Client: The site has a lysine near the target's N-terminus, ringed by aspartates from an antibody Fv. The target is a KilA-N DNA-binding domain-containing protein from Rhodobacterales.

Target sequence: MSAAKFGRSVGLRDHGGFIALIEAGHVSAIRQKNPKTGRQQYWLSEEEIASFHGRFVTLTTLSNETGHHRNTLKSLLEASRVARFSQDDRDFGANFLREEAIAALQ

Starting Fv: VH: QVQLQESGPGLVKPSETLSLTCTVSGGSISDFTYPWTWIRQSPGKGLEWIGHILTPRLAVYNPSLKSRLTISIDTSKTQFSLKLSSVTAADTAIYYCVRMVYPVWLDIWGQGTMVTVSS VL: DIQMTQSPSSLSASVGDRVTITCQASQDISSYLNWYQQKPGKAPKLLIYDADDLRTGVPSRFSGSGSGTDFTFTISSLQPEDIATYFCQHGLNGRLAFGGGTKVEIK

Structure prediction before any mutation:
């Protein structure tokens, strides 16, 4: 699965979002040349997708996992002071450490 | 390799409670990474999502079954369970336990167990 | 809830034929649609996830396309081992729905 497609499917932006997680070393992916465009792309194996879900949730994935609406989850996470996952004062969108997000909902 | 196995009575009397357990082997259920899911299949209704559970406190139920339905998780036994009360012949189906992965695909299935509701 | 209308309910084709199955959602589900194969006496098996991504180990003759409400599953060249029932499945907002299935047989 291409990283761009996966990132959009989990509700993260391409630029400064999911691709940035890969480039910062937080998500493992395979870099290979797209034969149609000649551009380098990131691709995720099923194992790498599972690894992402083991560490992270997004508002999109958490909404589907729990059945809560996105706005409800946003409010619950904020009330519990669960911040977006960040590095060097930059976040990657509505992406959270799974353990912190789950703890806030219990 | 993660494997799922359903267990429970194959025959349940009308008005009683259907109770099934899924045993997860080769993986963890205590990290709350995957919604653990119940699906059933009958000739009349095909494949039907029953519900899933992420944590002991976070379960999601099919609205058509919610009033009769409890899904539970036991992390110490690496198991999750289904209880469906007040069963009728319409609850006769093959019941599957399944692991869910976002975006909401069902990647690992148990073999299924037939449950018949009959006098 | 979102309803999935799958067509046809059954089909019969020759080995080597192109087979097409369609699934329609009652509302926009973006690309959140999966395809499963079920052989008699077996649990369903995931073939295609997120509309068009082929699961590892699934033969390349299987493909999916579509977004929004209209989705297509294709077997480019039907093989004897492809005799099965095929299901589409949607999952969005913590809810799941399945299509009614398509039974594929060989003439």
């Amino acid at each position: 699965m291409s990283a761009a497609k996966f990132g959009r499917s989990v509700g993260l932006r391409d630029h400064g979002g999911f691709i940035a997680l890969i480039e910062a070393g937080h998500v493992s992916a395979i870099r290979q040349k797209n034969p149609k465009t000649g551009r380098q792309q990131y691709w995720l194996s099923e194992e790498e997708i599972a690894s992402f879900h083991g560490r992270f949730v997004t508002l999109t994935t958490l909404s589907n996992e729990t059945g809560h609406h996105r706005n409800t989850l946003k409010s619950l996470l904020e009330a519990s002071r669960v911040a977006r996952f960040s590095q060097d004062d930059r976040d990657f969108g509505a992406n959270f450490l799974r353990e912190e997000a789950i703890a806030a909902l219990q | 390799q993660v494997q799922l196995q359903e267990s429970g009575p194959g025959l349940v009397k009308p008005s009683e409670t259907l109770s099934l357990t899924c045993t997860v082997s080769g993986g963890s259920i205590s990290d709350f990474t995957y919604p653990w899911t119940w699906i059933r299949q009958s000739p009349g209704k095909g494949l039907e999502w029953i519900g899933h559970i992420l944590t002991p406190r976070l379960a999601v139920y099919n609205p058509s079954l919610k009033s009769r339905l409890t899904i539970s998780i036991d992390t110490s036994k690496t198991q999750f369970s289904l209880k469906l009360s007040s069963v009728t012949a319409a609850d006769t189906a093959i019941y599957y336990c399944v692991r869910m992965v976002y975006p909401v695909w069902l990647d690992i299935w148990g073999q299924g167990t037939m449950v018949t509701v009959s006098s | 809830d979102i309803q999935m209308t799958q067509s046809p309910s059954s089909l019969s084709a020759s080995v080597g034929d192109r087979v097409t199955i369609t699934c329609q959602a009652s509302q926009d589900i973006s690309s959140y649609l999966n395809w499963y194969q079920q052989k008699p006496g077996k649990a369903p098996k995931l073939l295609i996830y997120d509309a068009d991504d082929l699961r590892t180990g699934v033969p390349s003759r299987f493909s999916g396309s579509g977004s929004g409400t209209d989705f297509t599953f294709t077997i480019s060249s039907l093989q004897p081992e492809d005799i099965a029932t095929y299901f589409c499945q949607h999952g969005l907002n913590g809810r799941l729905a399945f299509g009614g299935g398509t039974k594929v047989e060989i003439k």

Consultant: That lysine is K5, salt-bridged to VL D50, D52 and D53. Binder residues carry VH or VL, the rest are the target's, and numbering is sequential along each chain. Every structure and binding outcome here is a computed prediction, not a measurement.

Client: Is VH T55N with VL D53E expected to enhance or reduce affinity?

Consultant: It is expected to reduce it. VH N55 hydrogen-bonds to Q106, and VL E53 keeps the K5 salt bridge, but VH F32 loses R98 and I102, and VH P35 loses E65. Neither change can be blamed alone.

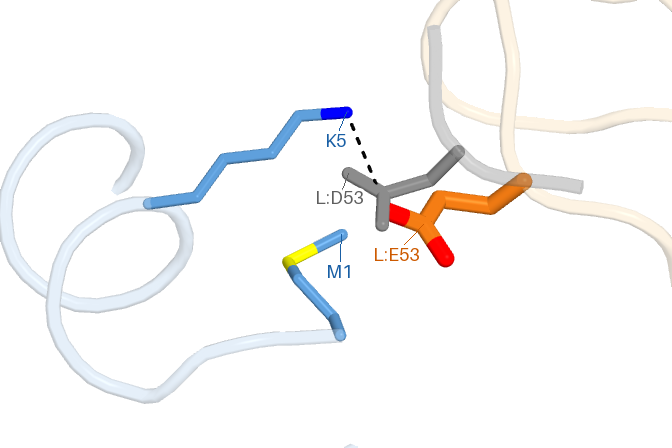
VL D53E beside target M1 and K5, with the old side chain gray, the new one orange and target residues blue. Here and below, any dashes link polar atoms that lie close in one sampled model; the text follows the consensus of the predictions, so the two can differ.

Client: Does VH T33S help or hurt?

Consultant: It is predicted to help, and is carried forward. The threonine in CDR-H1 only grazes H53, G54, E65 and R98, whereas serine rests against G54. Dropping the methyl group may let it sit closer to that helix.

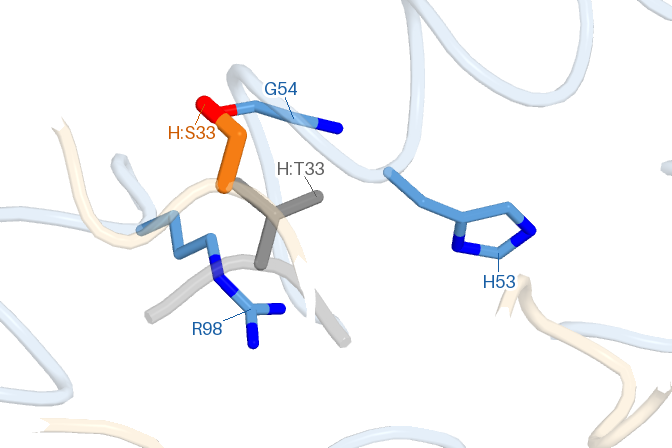
VH T33S with target H53, G54 and R98.

Client: Following VH Y102F and VL D52S, how does the mutant compare with the best design so far?

Consultant: It is predicted to bind worse. Without the hydroxyl, VH F102 loses the hydrogen bond to N64, and its packing shifts to H53 and E65. VL S52 replaces a K5 salt bridge with a hydrogen bond, and VL D50 loses its bridge too. Either site could be responsible.

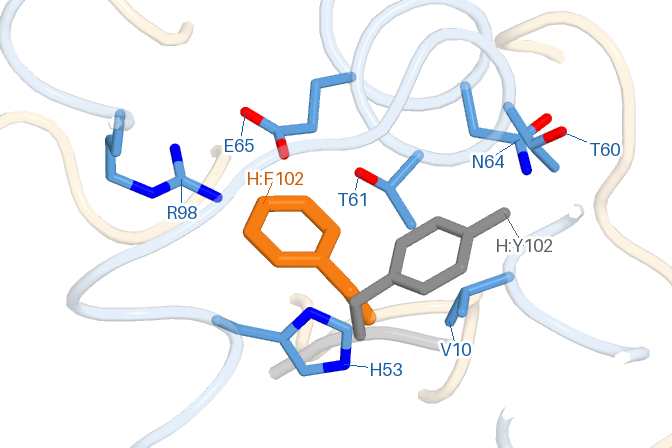
VH Y102F with target V10, H53, T61, N64 and E65.

Client: Is VH F32G expected to raise or lower affinity?

Consultant: It is expected to lower it. The backbone hydrogen bond to R98 survives, although VH R57 comes away from Q106. The local contacts offer no clear explanation.

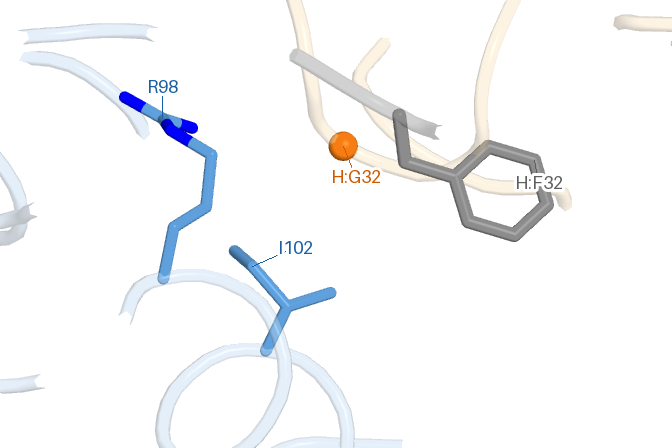
VH F32G near target R98 and I102.

Client: Does VH L58F with VL L54K help or hurt?

Consultant: It hurts predicted binding. VH L58 lies against I102 and L105; phenylalanine keeps L105 but exchanges I102 for T66 and H68, and VH T55 loses Q106. VL position 54 only skims E46 either way. Leucine may fit the aliphatic patch better, though the changes are not separated.

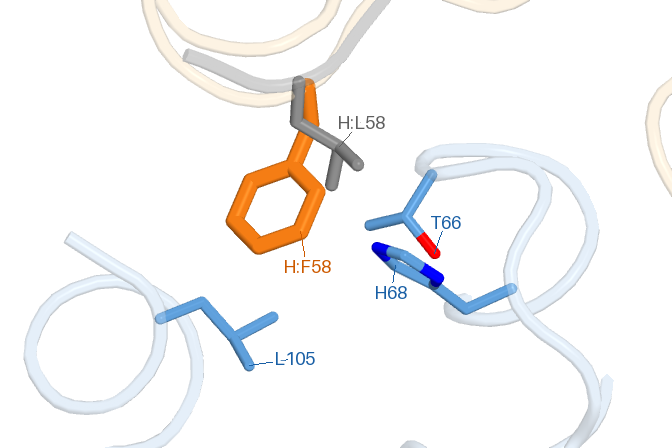
VH L58F with target T66, H68 and L105, the old binder laid onto the new pose.

Client: After VH R57G, how does binding compare?

Consultant: It is modelled as weaker. Arginine lies along Q106, the last residue of this target sequence, while glycine makes no lasting contact. The long side chain probably supplies useful packing.

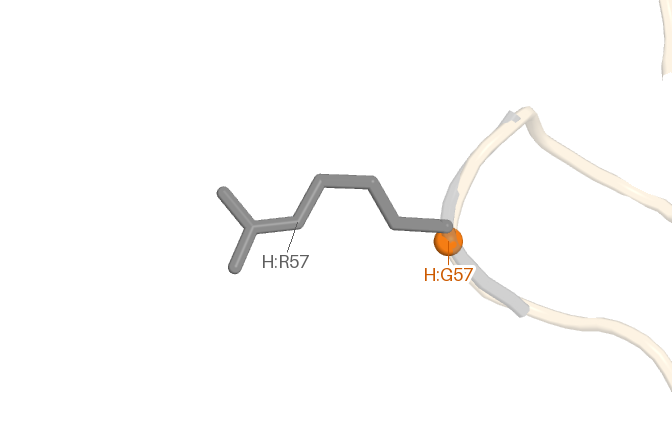
VH R57G, the old binder laid onto the new pose, with no target residue close enough to draw.

Client: Are VH S33D and L58F with VL Y32K and D53E expected to enhance or reduce affinity?

Consultant: They are expected to reduce it. VH D33 trades G54 packing for a backbone hydrogen bond to R98, and VH F58 again leaves I102. VL K32 keeps the bond to the S9 backbone but lacks the ring's packing. VL E53 still pairs with K5, while VL D50 loses part of its hold there.

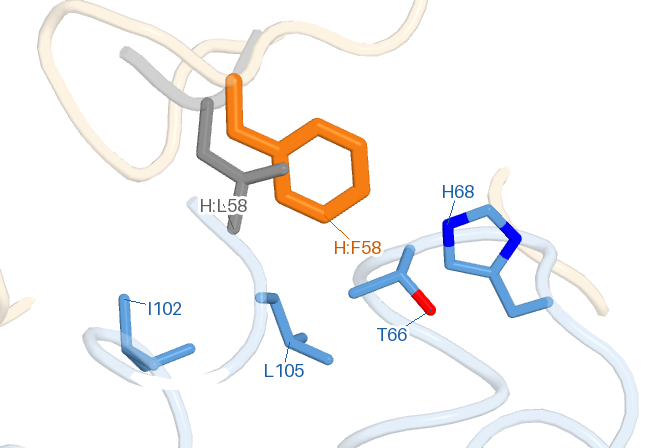
VH L58F with target T66, H68, I102 and L105.

Client: Does VH Y102P help or hurt?

Consultant: Neither, by prediction, so it is not kept. Proline retains H53 and T61, gives up V10 and N64, and adds E65, while VH H52 gains a bond to the N64 backbone. The tyrosine seems replaceable when other contacts compensate.

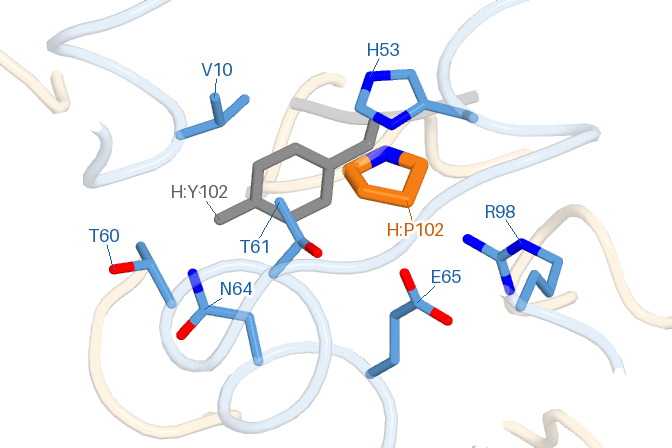
VH Y102P with target V10, H53, T61, N64 and E65.

Client: With VH F32I and L58F plus VL D53E and G94Q, how does the mutant compare?

Consultant: It is predicted to bind far worse. VH I32 loses R98, VH F58 shifts as before, and VL E53 keeps M1 and K5. VL Q94 presses on N64 and G67 and still hydrogen-bonds to N64, but no longer backbone to backbone. VH T55 and Y102 also lose their bonds to Q106 and N64, so several losses may add up.

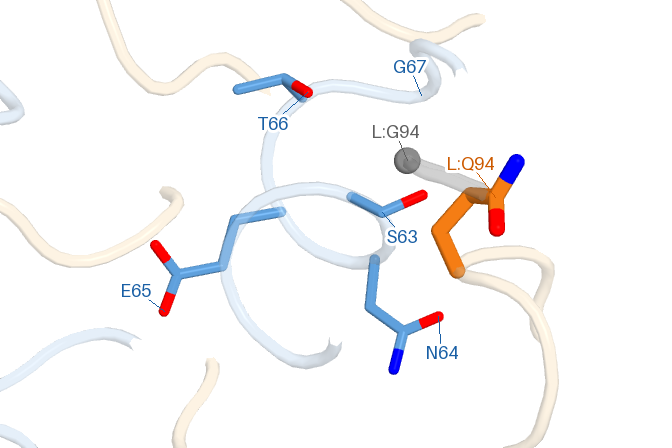
VL G94Q beside target S63 through G67.

Client: Is VH F32E with VH W105I expected to strengthen or weaken binding?

Consultant: It is expected to weaken it greatly. Neither new residue holds a stable contact, so VH position 32 loses its R98 bond and VH position 105 its I49 packing. Isoleucine may lack tryptophan's reach, but its share is uncertain, and VL D50 also loses its K5 salt bridge.

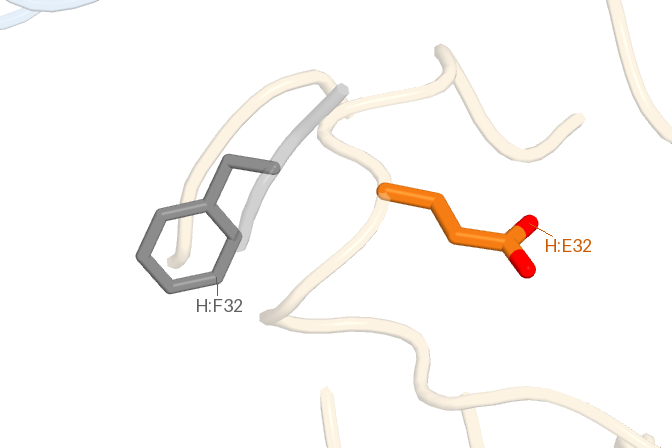
VH F32E, the old binder laid onto the new pose, with no target residue near enough to show.

Client: Does VL L92F help or hurt?

Consultant: It is predicted to hurt. Both side chains merely brush N64, so direct contacts don't explain it. The effect may be indirect, since the bond between VL G94 and N64 rearranges and VH T55 loses its bond to Q106.

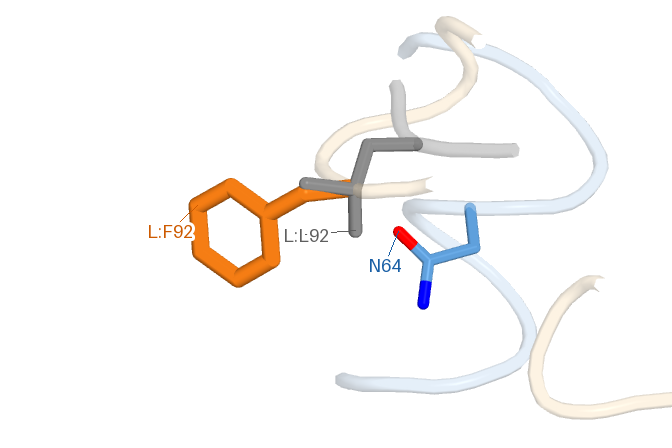
VL L92F near target N64.

Client: Following VL G94S, how does binding compare with the best design so far?

Consultant: It is computed to be worse. Glycine bonds backbone to backbone with N64; serine only leans on it, and VH Y102 loses its N64 hydrogen bond too. As glutamine also disturbs these bonds, this close approach probably suits a residue without a side chain.

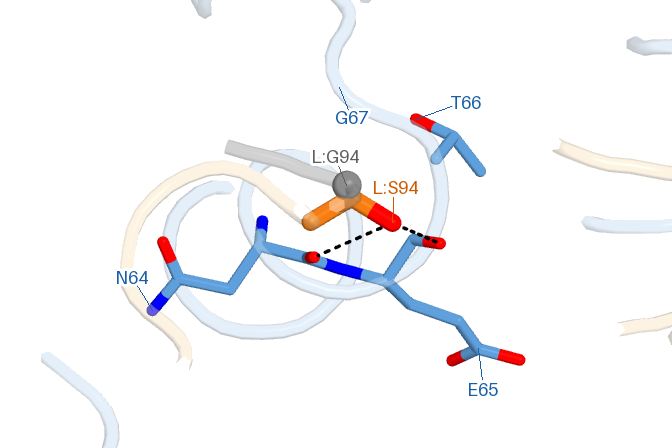
VL G94S beside target N64, E65, T66 and G67.

Client: Are VH R57Y and L58V with VL D53S and T56D expected to enhance or reduce affinity?

Consultant: They are expected to reduce it sharply. VH Y57 still lies on Q106, but VH V58 leaves I102 and L105 for T66. VL S53 offers K5 a hydrogen bond in place of a salt bridge. VL D56 puts a negative charge beside E46, where threonine's hydroxyl makes a hydrogen bond. Lost packing and poorer charge matching plausibly both contribute.

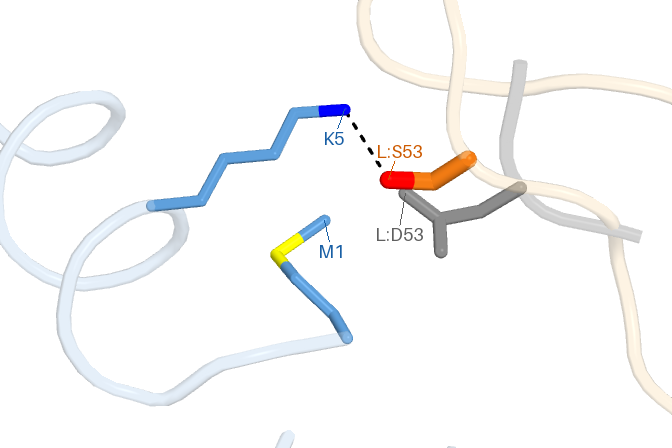
VL D53S with target M1 and K5.

Client: Does VH S33D with VL D53Y, T56R and R95T help or hurt?

Consultant: It hurts badly in the prediction. VH D33 slips off G54. VL Y53 covers M1 and K5 and bonds to the S2 backbone, but its salt bridge goes, as does that of VL D50. VL R56 trades a side-chain bond to E46 for a bridge to E47, and VL position 95 stays out of steady contact. Leaving K5 less well paired may be part of the cost.

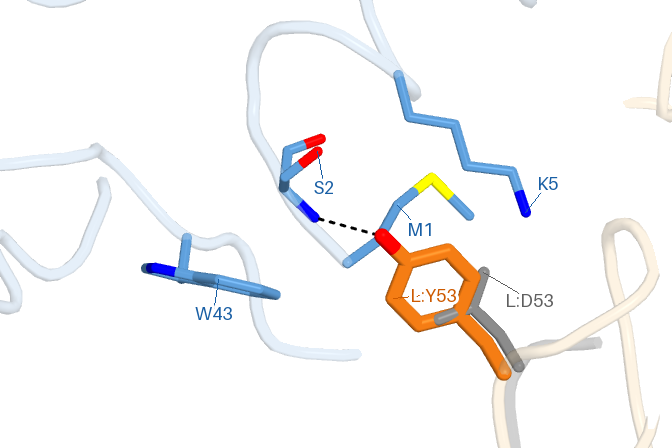
VL D53Y with target M1, S2, K5 and W43.

Client: After VH F32G and Y102G, how does the mutant compare?

Consultant: It is predicted to bind better, and both changes are kept. VH G32 retains the R98 bond. VH G102 hardly reaches the target, but VH V101 now meets H53, and VH P103 settles on T61 and N64. Since VH F32G alone fares worse, the gain points to VH Y102G, at least in this pairing, perhaps because removing the ring lets its neighbours move in.

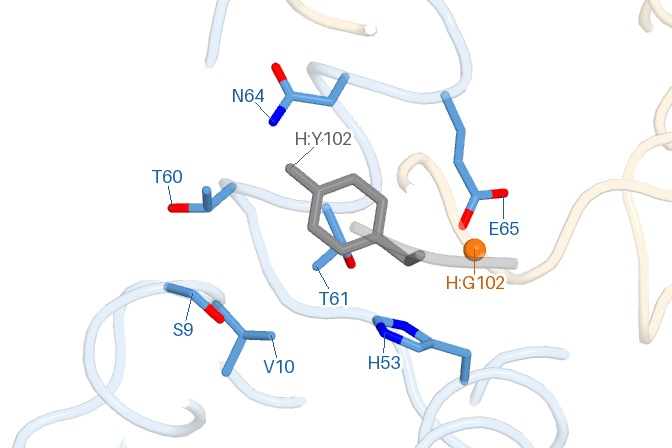
VH Y102G with target V10, H53, T61, N64 and E65.

Client: Are VH T55S and M100K with VL Y32F and G91N expected to enhance or reduce affinity?

Consultant: They are expected to enhance it, and all are kept. VH S55 holds the Q106 hydrogen bond without the packing, while VL F32 holds the S9 packing without the hydrogen bond. VH K100 and VL N91 make no lasting contact. VH S33, L54 and P103 gain packing on G54, I102 and H53 respectively, though VH P35 loses E65 and VL R55 loses its E46 salt bridge. No single change can take the credit.

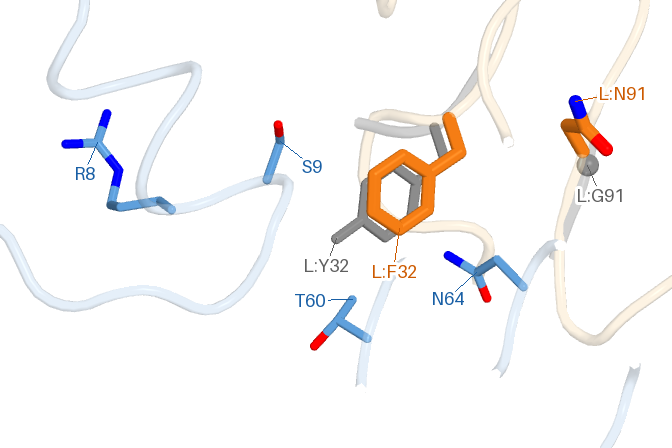
VL Y32F and G91N with target R8, S9, T60 and N64.

Client: Which design is best overall?

Consultant: That last mutant, predicted to bind far better than the start, with a confidently modelled interface. It carries VH F32G, T33S, T55S, M100K and Y102G, plus VL Y32F and G91N.

Final Fv: VH: QVQLQESGPGLVKPSETLSLTCTVSGGSISDGSYPWTWIRQSPGKGLEWIGHILSPRLAVYNPSLKSRLTISIDTSKTQFSLKLSSVTAADTAIYYCVRKVGPVWLDIWGQGTMVTVSS VL: DIQMTQSPSSLSASVGDRVTITCQASQDISSFLNWYQQKPGKAPKLLIYDADDLRTGVPSRFSGSGSGTDFTFTISSLQPEDIATYFCQHNLNGRLAFGGGTKVEIK

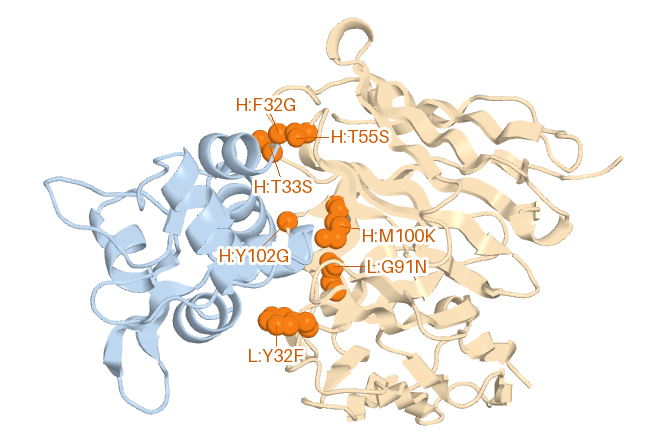
The whole final complex, target pale blue and binder pale orange, with side chains that differ from the start as orange spheres.

Client: What does this target want from a binder?

Consultant: The predictions favor aspartates at VL 50, 52 and 53 around K5, and a neutral hydroxyl at VL 56 for E46. They favor hydrophobic packing from VH W105 on I49, VH L54 on I102 and VH L58 on I102 and L105, with an aromatic ring at VL 32 against S9. Those preferences rest on contacts and combined changes. Single changes support serine at VH 33 against G54, arginine over glycine at VH 57 along Q106, and glycine at VL 94 against the N64 backbone.

They also favor glycine at VH 102, in the company of VH G32, with VH V101 and P103 covering the surface around H53. They argue against stripping negative charge from around K5, placing an acid beside E46, or adding bulk at VL 92 or 94.